Scientist: Which surface of the target, a MoaD family protein from a Nitrososphaerales archaeon, does the binder cover?

Colleague: A hydrophobic stretch of sheet and the neighboring tail, bordered by charged loops and a helix. Every structure and binding outcome here is predicted by modeling, not measured.

Scientist: The target sequence is MIKTQVRLLGDLREAMGKEKLEIELSSNLSLKELIEDKLLRYEKLEEHLIDPATKKIRTDIIILVNERSIESSIESEIVKDGDIITLAPVVAGG

The starting minibinder, our first parent, is MEIVDIILLSDDEVLVKFDNGIEVTFIFDDNTNYLQETFKKEDGVYYLTVFRDDDTFFVFLTKFKDGKRKYTRMYKYDKEDKKFKPIEVQ

Modelled complex:
Amino acid sequence: MIKTQVRLLGDLREAMGKEKLEIELSSNLSLKELIEDKLLRYEKLEEHLIDPATKKIRTDIIILVNERSIESSIESEIVKDGDIITLAPVVAGG
Amino acid sequence: MEIVDIILLSDDEVLVKFDNGIEVTFIFDDNTNYLQETFKKEDGVYYLTVFRDDDTFFVFLTKFKDGKRKYTRMYKYDKEDKKFKPIEVQ
């Protein structure tokens, strides 16, 4: 059992009304799988994380894992027990 | 433009200084969790975004050109060392 935390900043925090989400995983997921399988189920997160034109995660969302920036390989970043994932939308009202 | 210094002036006040002489002061009230300034330059658009999370701050300077994110400079306030430190990139 893997326990992870997703920290929501900026407009994500306002949309969800929560500073963070506690997420339990039964197996090792990539960061991409965590986002797609566990986070996009929330309509408000989907609305703010996904670019409607490309259907991909918005390029103006900064993703940190334990305060390391993940710039390219969310498919190969494996979420570990105790990880803190931070989502920071750096363009407001955009 | 590039950040040359970031200073926490008080519990609610962050000063950012740039290499072109621009200085920006962000003042947070209790209901504000982020603030942003935008700079439109010949070489692109820069977004300077400061997030407050509990008792710490993140400072991001993001450059866009032709609709694409070119890079982000990322800093987090370290309460133990009492200074902003760069966030490591993978």

The first mutant has leucine in place of the binder's Phe60, which packs on target Ile62 and Val90, and glutamine in place of Glu88, whose backbone hydrogen-bonds to target Ser69. Predicted binding after these swaps?

Colleague: Down. The backbone bond survives, but leucine loses Val90, probably because it fills less space than the ring.

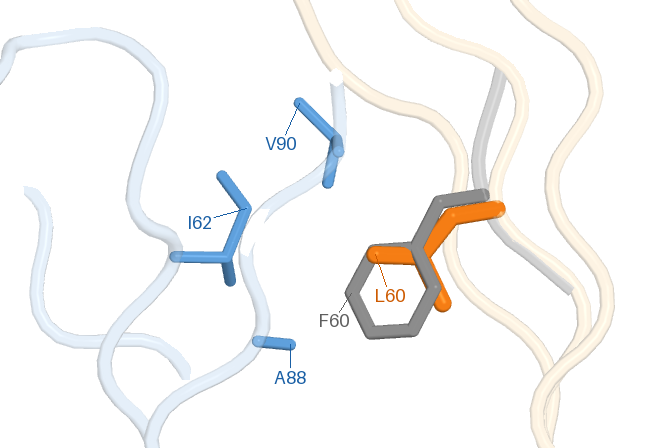
Leucine in place of Phe60 near target Ile62, Ala88 and Val90, with the old side chain gray, the new one orange and target residues blue. In every panel, a dashed line is a polar contact in that particular model; the text follows the consensus of the predictions, so the two can differ.

Scientist: Next is tyrosine in place of Phe51, which lies on target Leu9, Gly10, Ala88, Pro89 and Val90, with glutamate in place of Asp53, which pairs with target Arg7 and Arg13. Does that hurt predicted binding?

Colleague: Yes, it does. Tyrosine hydrogen-bonds to Pro89's backbone but leaves Ala88 and Val90, while glutamate loses the Arg7 salt bridge. Both larger side chains may fit less well.

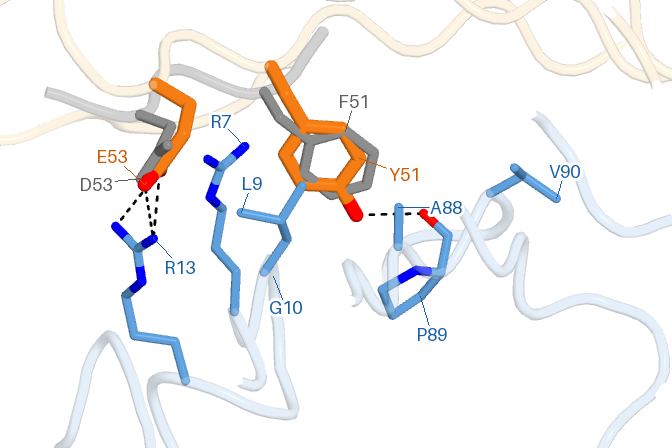
Tyrosine in place of Phe51 and glutamate in place of Asp53, near target Arg7, Leu9, Arg13 and Pro89.

Scientist: Take arginine in place of Lys76, which pairs with target Glu67, and alanine in place of Gln90, which touches target Arg68 and Ile70 and bonds backbone to backbone with Ser69. Assess whether they damage binding.

Colleague: They don't; predicted binding is stable. Arginine keeps the salt bridge, though near the target's positive Arg7. Alanine loses only Ile70, suggesting that glutamine's side chain adds little.

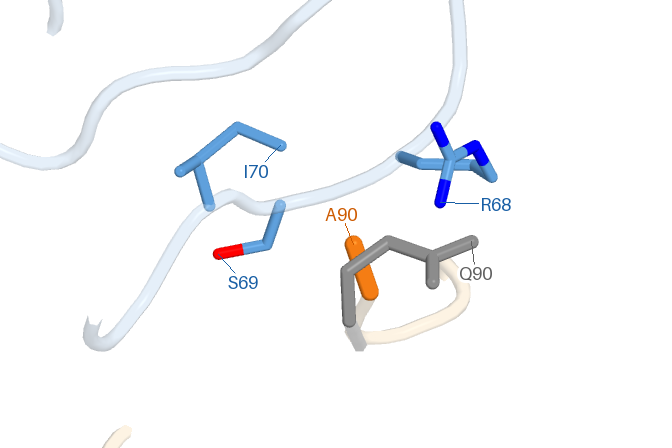
Alanine in place of Gln90, beside target Arg68, Ser69 and Ile70.

Scientist: And predicted binding with valine in place of Phe58, which covers target Leu9 and Leu64, plus glutamate in place of Lys76, Glu67's partner?

Colleague: Sharply down. Valine reaches neither leucine, and glutamate sets a negative charge against Glu67. Lost packing and repulsion probably both contribute.

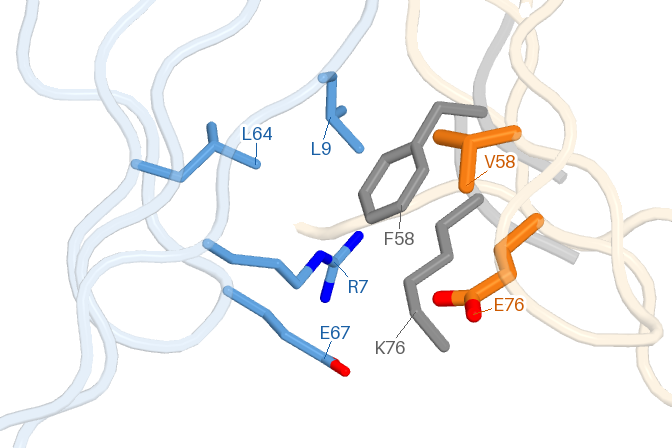
Valine in place of Phe58 and glutamate in place of Lys76, near target Leu9, Leu64 and Glu67.

Scientist: The binder's Arg69 hydrogen-bonds to the backbone of target Thr59 and pairs with Glu71. Does histidine in place of Arg69 hurt, together with leucine in place of Gln90, beside target Arg68 and Ile70?

Colleague: Yes, predicted binding falls. Leucine adds contact with target Val65, but histidine holds nothing steadily, probably lacking arginine's reach and dependable charge.

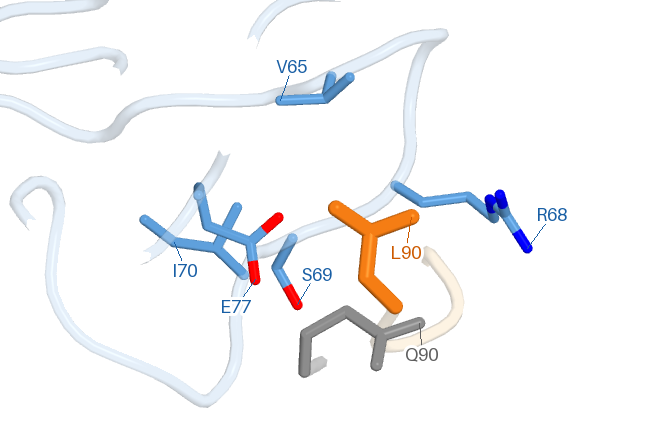
Leucine in place of Gln90, near target Val65, Arg68 and Ile70.

Scientist: Now histidine in place of Arg69 removes that same arginine, with valine in place of Phe60, the ring on target Ile62 and Val90. Is binding damaged?

Colleague: It is, severely, in the prediction. Valine loses Ile62, histidine only grazes Glu71, and the binder's Ile87 leaves target Leu64 and Arg68. Weakening both core and edge may loosen the fit.

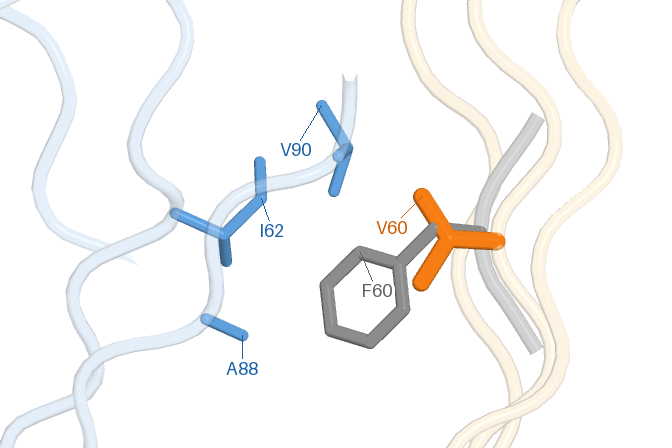
Valine in place of Phe60, near target Ile62, Ala88 and Val90.

Scientist: Asn33 hydrogen-bonds to target Glu14 and the backbone of Gly10. Expected binding with valine in place of Asn33 and isoleucine in place of Gln90, by target Arg68 and Ile70?

Colleague: Down. Isoleucine keeps glutamine's contacts, but valine merely rests against Glu14, and the binder's Arg69 loses its salt bridge. A nonpolar side chain probably suits that charged helix poorly.

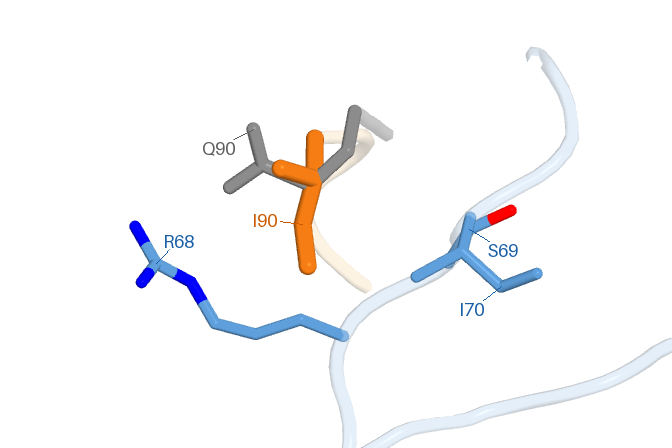
Isoleucine in place of Gln90, beside target Arg68, Ser69 and Ile70.

Scientist: Does it hurt to put proline in place of Tyr47, which rests on target Val91, and leucine in place of Phe51, which spans target Leu9 and the tail?

Colleague: Yes, the predicted loss is large. Proline still touches Val91, but leucine keeps only Leu9. That lost coverage may matter, as may proline's tendency to disrupt strands.

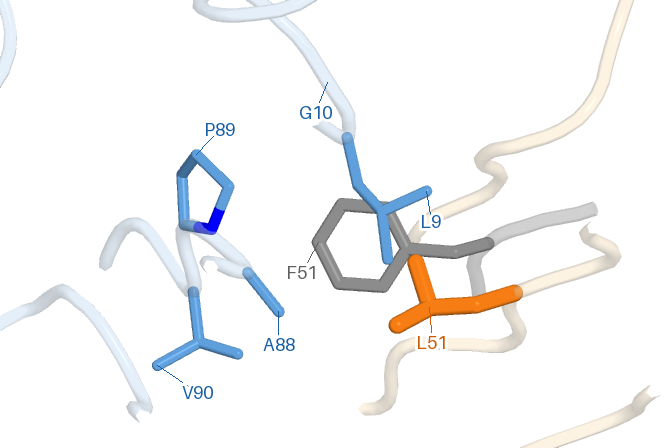
Leucine in place of Phe51, near target Leu9, Gly10, Ala88, Pro89 and Val90.

Scientist: Consider leucine in place of Phe51 with glutamate in place of Phe60, both rings that touch target Val90. Do they damage binding?

Colleague: They do; predicted binding suffers badly, and no reliable arrangement of the complex emerges. Shrinking one ring and putting charge against a hydrophobic surface could explain it, but there are no dependable contacts to check.

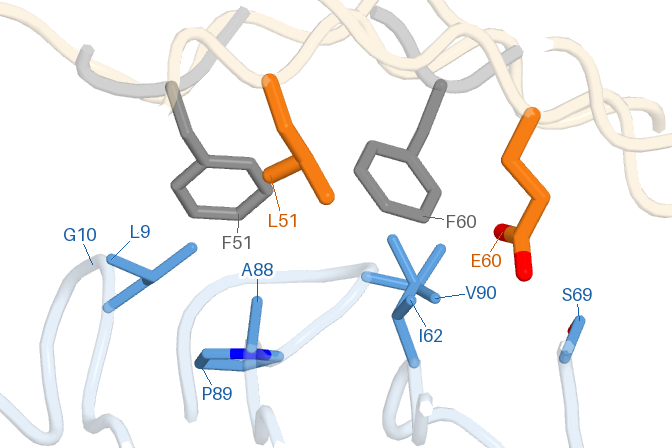
Leucine in place of Phe51 and glutamate in place of Phe60, with target Leu9, Ile62 and Val90.

Scientist: Thr49 touches target Val90 and hydrogen-bonds to its backbone. Predicted binding with methionine in place of Thr49 and valine in place of Phe51, the ring between Leu9 and the tail?

Colleague: Far down. Methionine touches target Val90 and Ala92 but loses the hydrogen bond, and valine keeps only Leu9. The tail probably loses some of its anchoring.

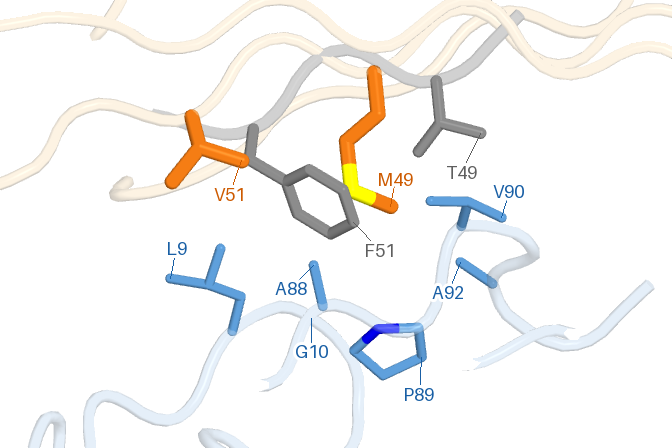
Methionine in place of Thr49 and valine in place of Phe51, near target Leu9, Val90 and Ala92.

Scientist: What about aspartate in place of Asn33, which bonds to target Gly10 and Glu14, and aspartate in place of Gln90, along target Arg68 to Ile70? Does that hurt?

Colleague: No, it is predicted to help, and this mutant becomes the parent. Asp33 trades its hydrogen bonds for a salt bridge with target Arg13. Asp90 keeps the Ser69 bond and adds hydrogen bonds to target Ser72 and the backbones of Glu71 and Ser72. Either edge could supply the gain.

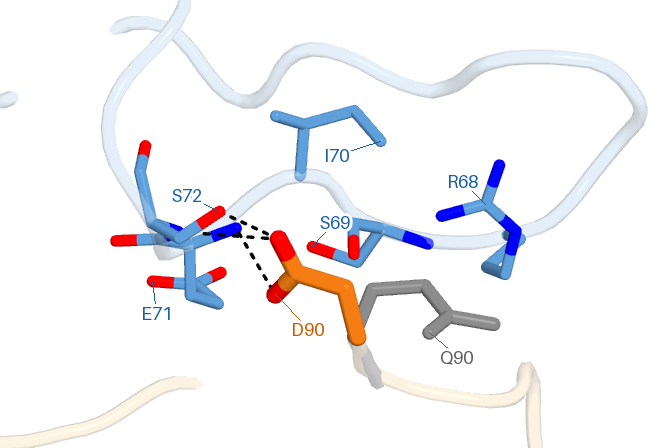
Aspartate in place of Gln90, beside the target loop from Arg68 to Ser72.

Scientist: In this parent, Phe58 touches only target Leu64, and Lys76 still pairs with Glu67. Assess whether tyrosine in place of Phe58 and arginine in place of Lys76 damage binding.

Colleague: They don't; predicted binding improves, and both carry into a new parent. Tyrosine covers target Leu9 and Leu64, arginine keeps the salt bridge, and the binder's Asp54 gains one with target Arg7. Broader ring coverage may help, though neither swap is tested alone.

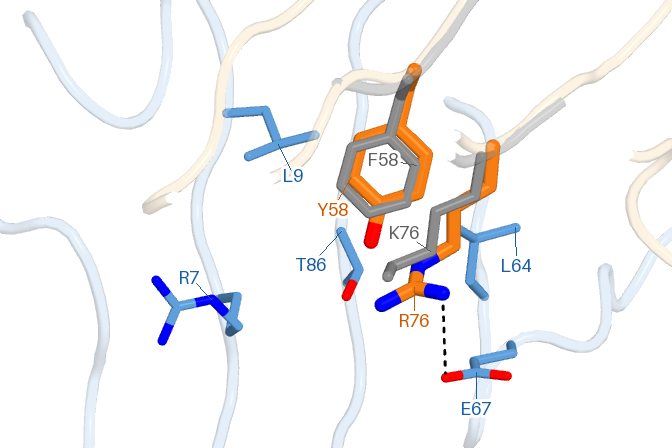
Tyrosine in place of Phe58 and arginine in place of Lys76, near target Leu9, Leu64 and Glu67.

Scientist: Predicted binding with leucine in place of Tyr47, on target Val91, and glutamate in place of Thr62, on target Val90?

Colleague: Steeply down. Leucine shifts to target Ala92, glutamate sits against Val90, and the binder's Thr49 and Phe64 lose their bond and packing, respectively, with the tail. A smaller side chain and a poorly placed charge likely unsettle it.

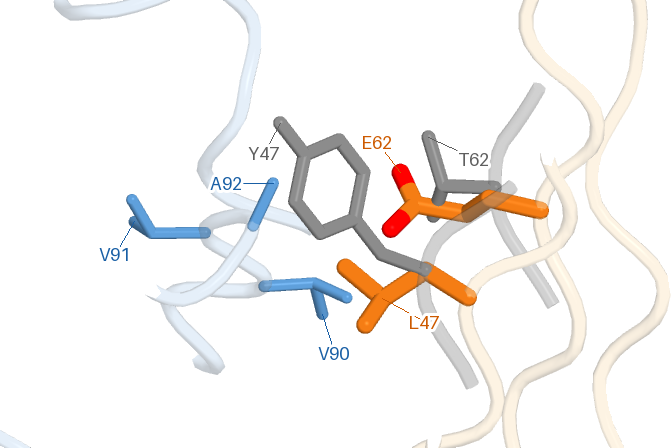
Leucine in place of Tyr47 and glutamate in place of Thr62, near target Val90, Val91 and Ala92.

Scientist: Does it hurt to have glutamate in place of Arg69, which holds target Thr59 and Glu71, and aspartate in place of Glu88, backbone-bonded to target Ser69?

Colleague: Yes, predicted binding weakens. The backbone bond persists, but glutamate only brushes Thr59 and cannot pair with Glu71, making charge reversal the likelier cause.

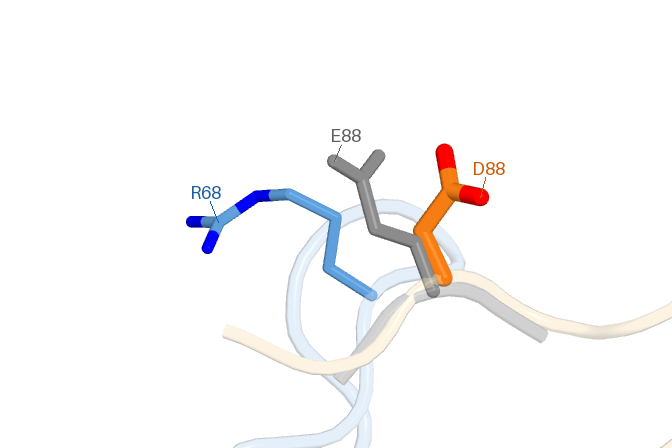
Aspartate in place of Glu88, near target Arg68.

Scientist: Take tyrosine in place of Arg52, which hardly meets target Arg13, and asparagine in place of Arg76, paired with target Glu67. Is binding damaged?

Colleague: It isn't; predicted binding holds steady, and the parent stays. Tyrosine remains peripheral, while asparagine hydrogen-bonds to Glu67, apparently an adequate substitute for the salt bridge.

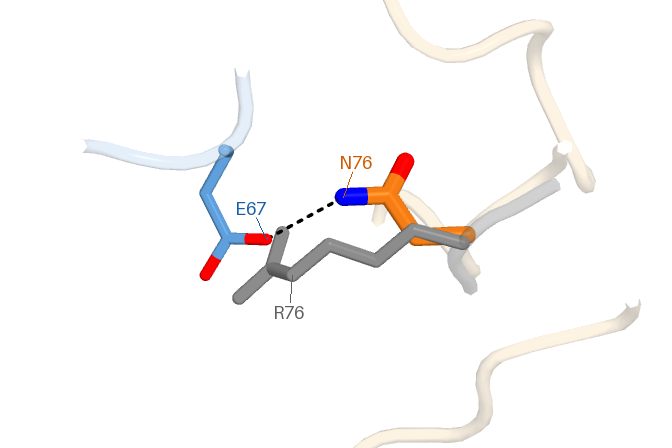
Asparagine in place of Arg76, beside target Glu67.

Scientist: And expected binding with leucine in place of Thr49, bonded to target Val90's backbone, and glutamate in place of Arg69, partner of target Thr59 and Glu71?

Colleague: Far down, with no trustworthy placement of the binder. Losing both polar anchors is a plausible reason, though no contacts can confirm it.

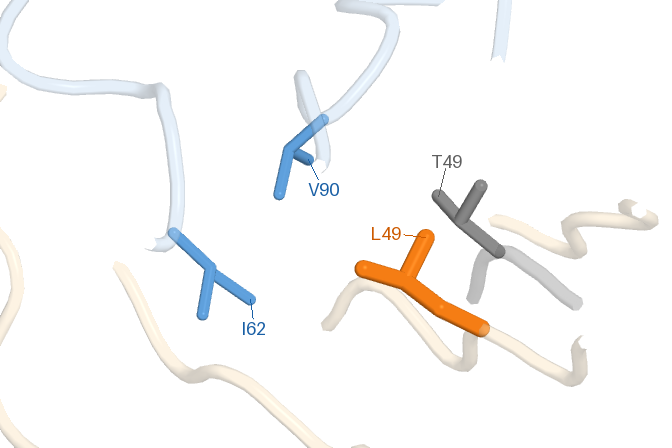
Leucine in place of Thr49, with target Ile62 and Val90.

Scientist: Which design comes out best?

Colleague: The current parent, with Asp33, Tyr58, Arg76 and Asp90. It is predicted to bind better than the start, through a confidently modeled interface.

Its sequence is MEIVDIILLSDDEVLVKFDNGIEVTFIFDDNTDYLQETFKKEDGVYYLTVFRDDDTFYVFLTKFKDGKRKYTRMYRYDKEDKKFKPIEVD

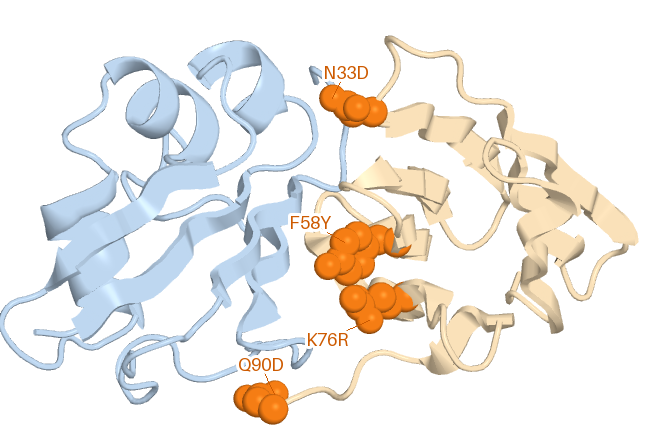
The final complex, target pale blue and binder pale orange, with side chains that differ from the start as orange spheres.

Scientist: So what does this target want from a binder?

Colleague: Since the swaps come in pairs, individual roles are inferred. The predictions favor an aromatic core: binder Phe51, Tyr58 and Phe60 over target Leu9, Leu64, Ile62 and Ala88. Along the target's tail, they favor the binder's Tyr47 and small threonines at 49 and 62, with Thr49 bonding to the backbone.

At the rim, they favor binder Asp33 and Asp53 facing the target's arginines, Arg69 reaching target Glu71, Asp90 bonding to the target's Ser72 loop, and a hydrogen-bond donor at 76 for target Glu67. They argue against shrinking the rings, putting charge on the hydrophobic patch, replacing polar anchors with nonpolar side chains, or pointing acids at the target's glutamates.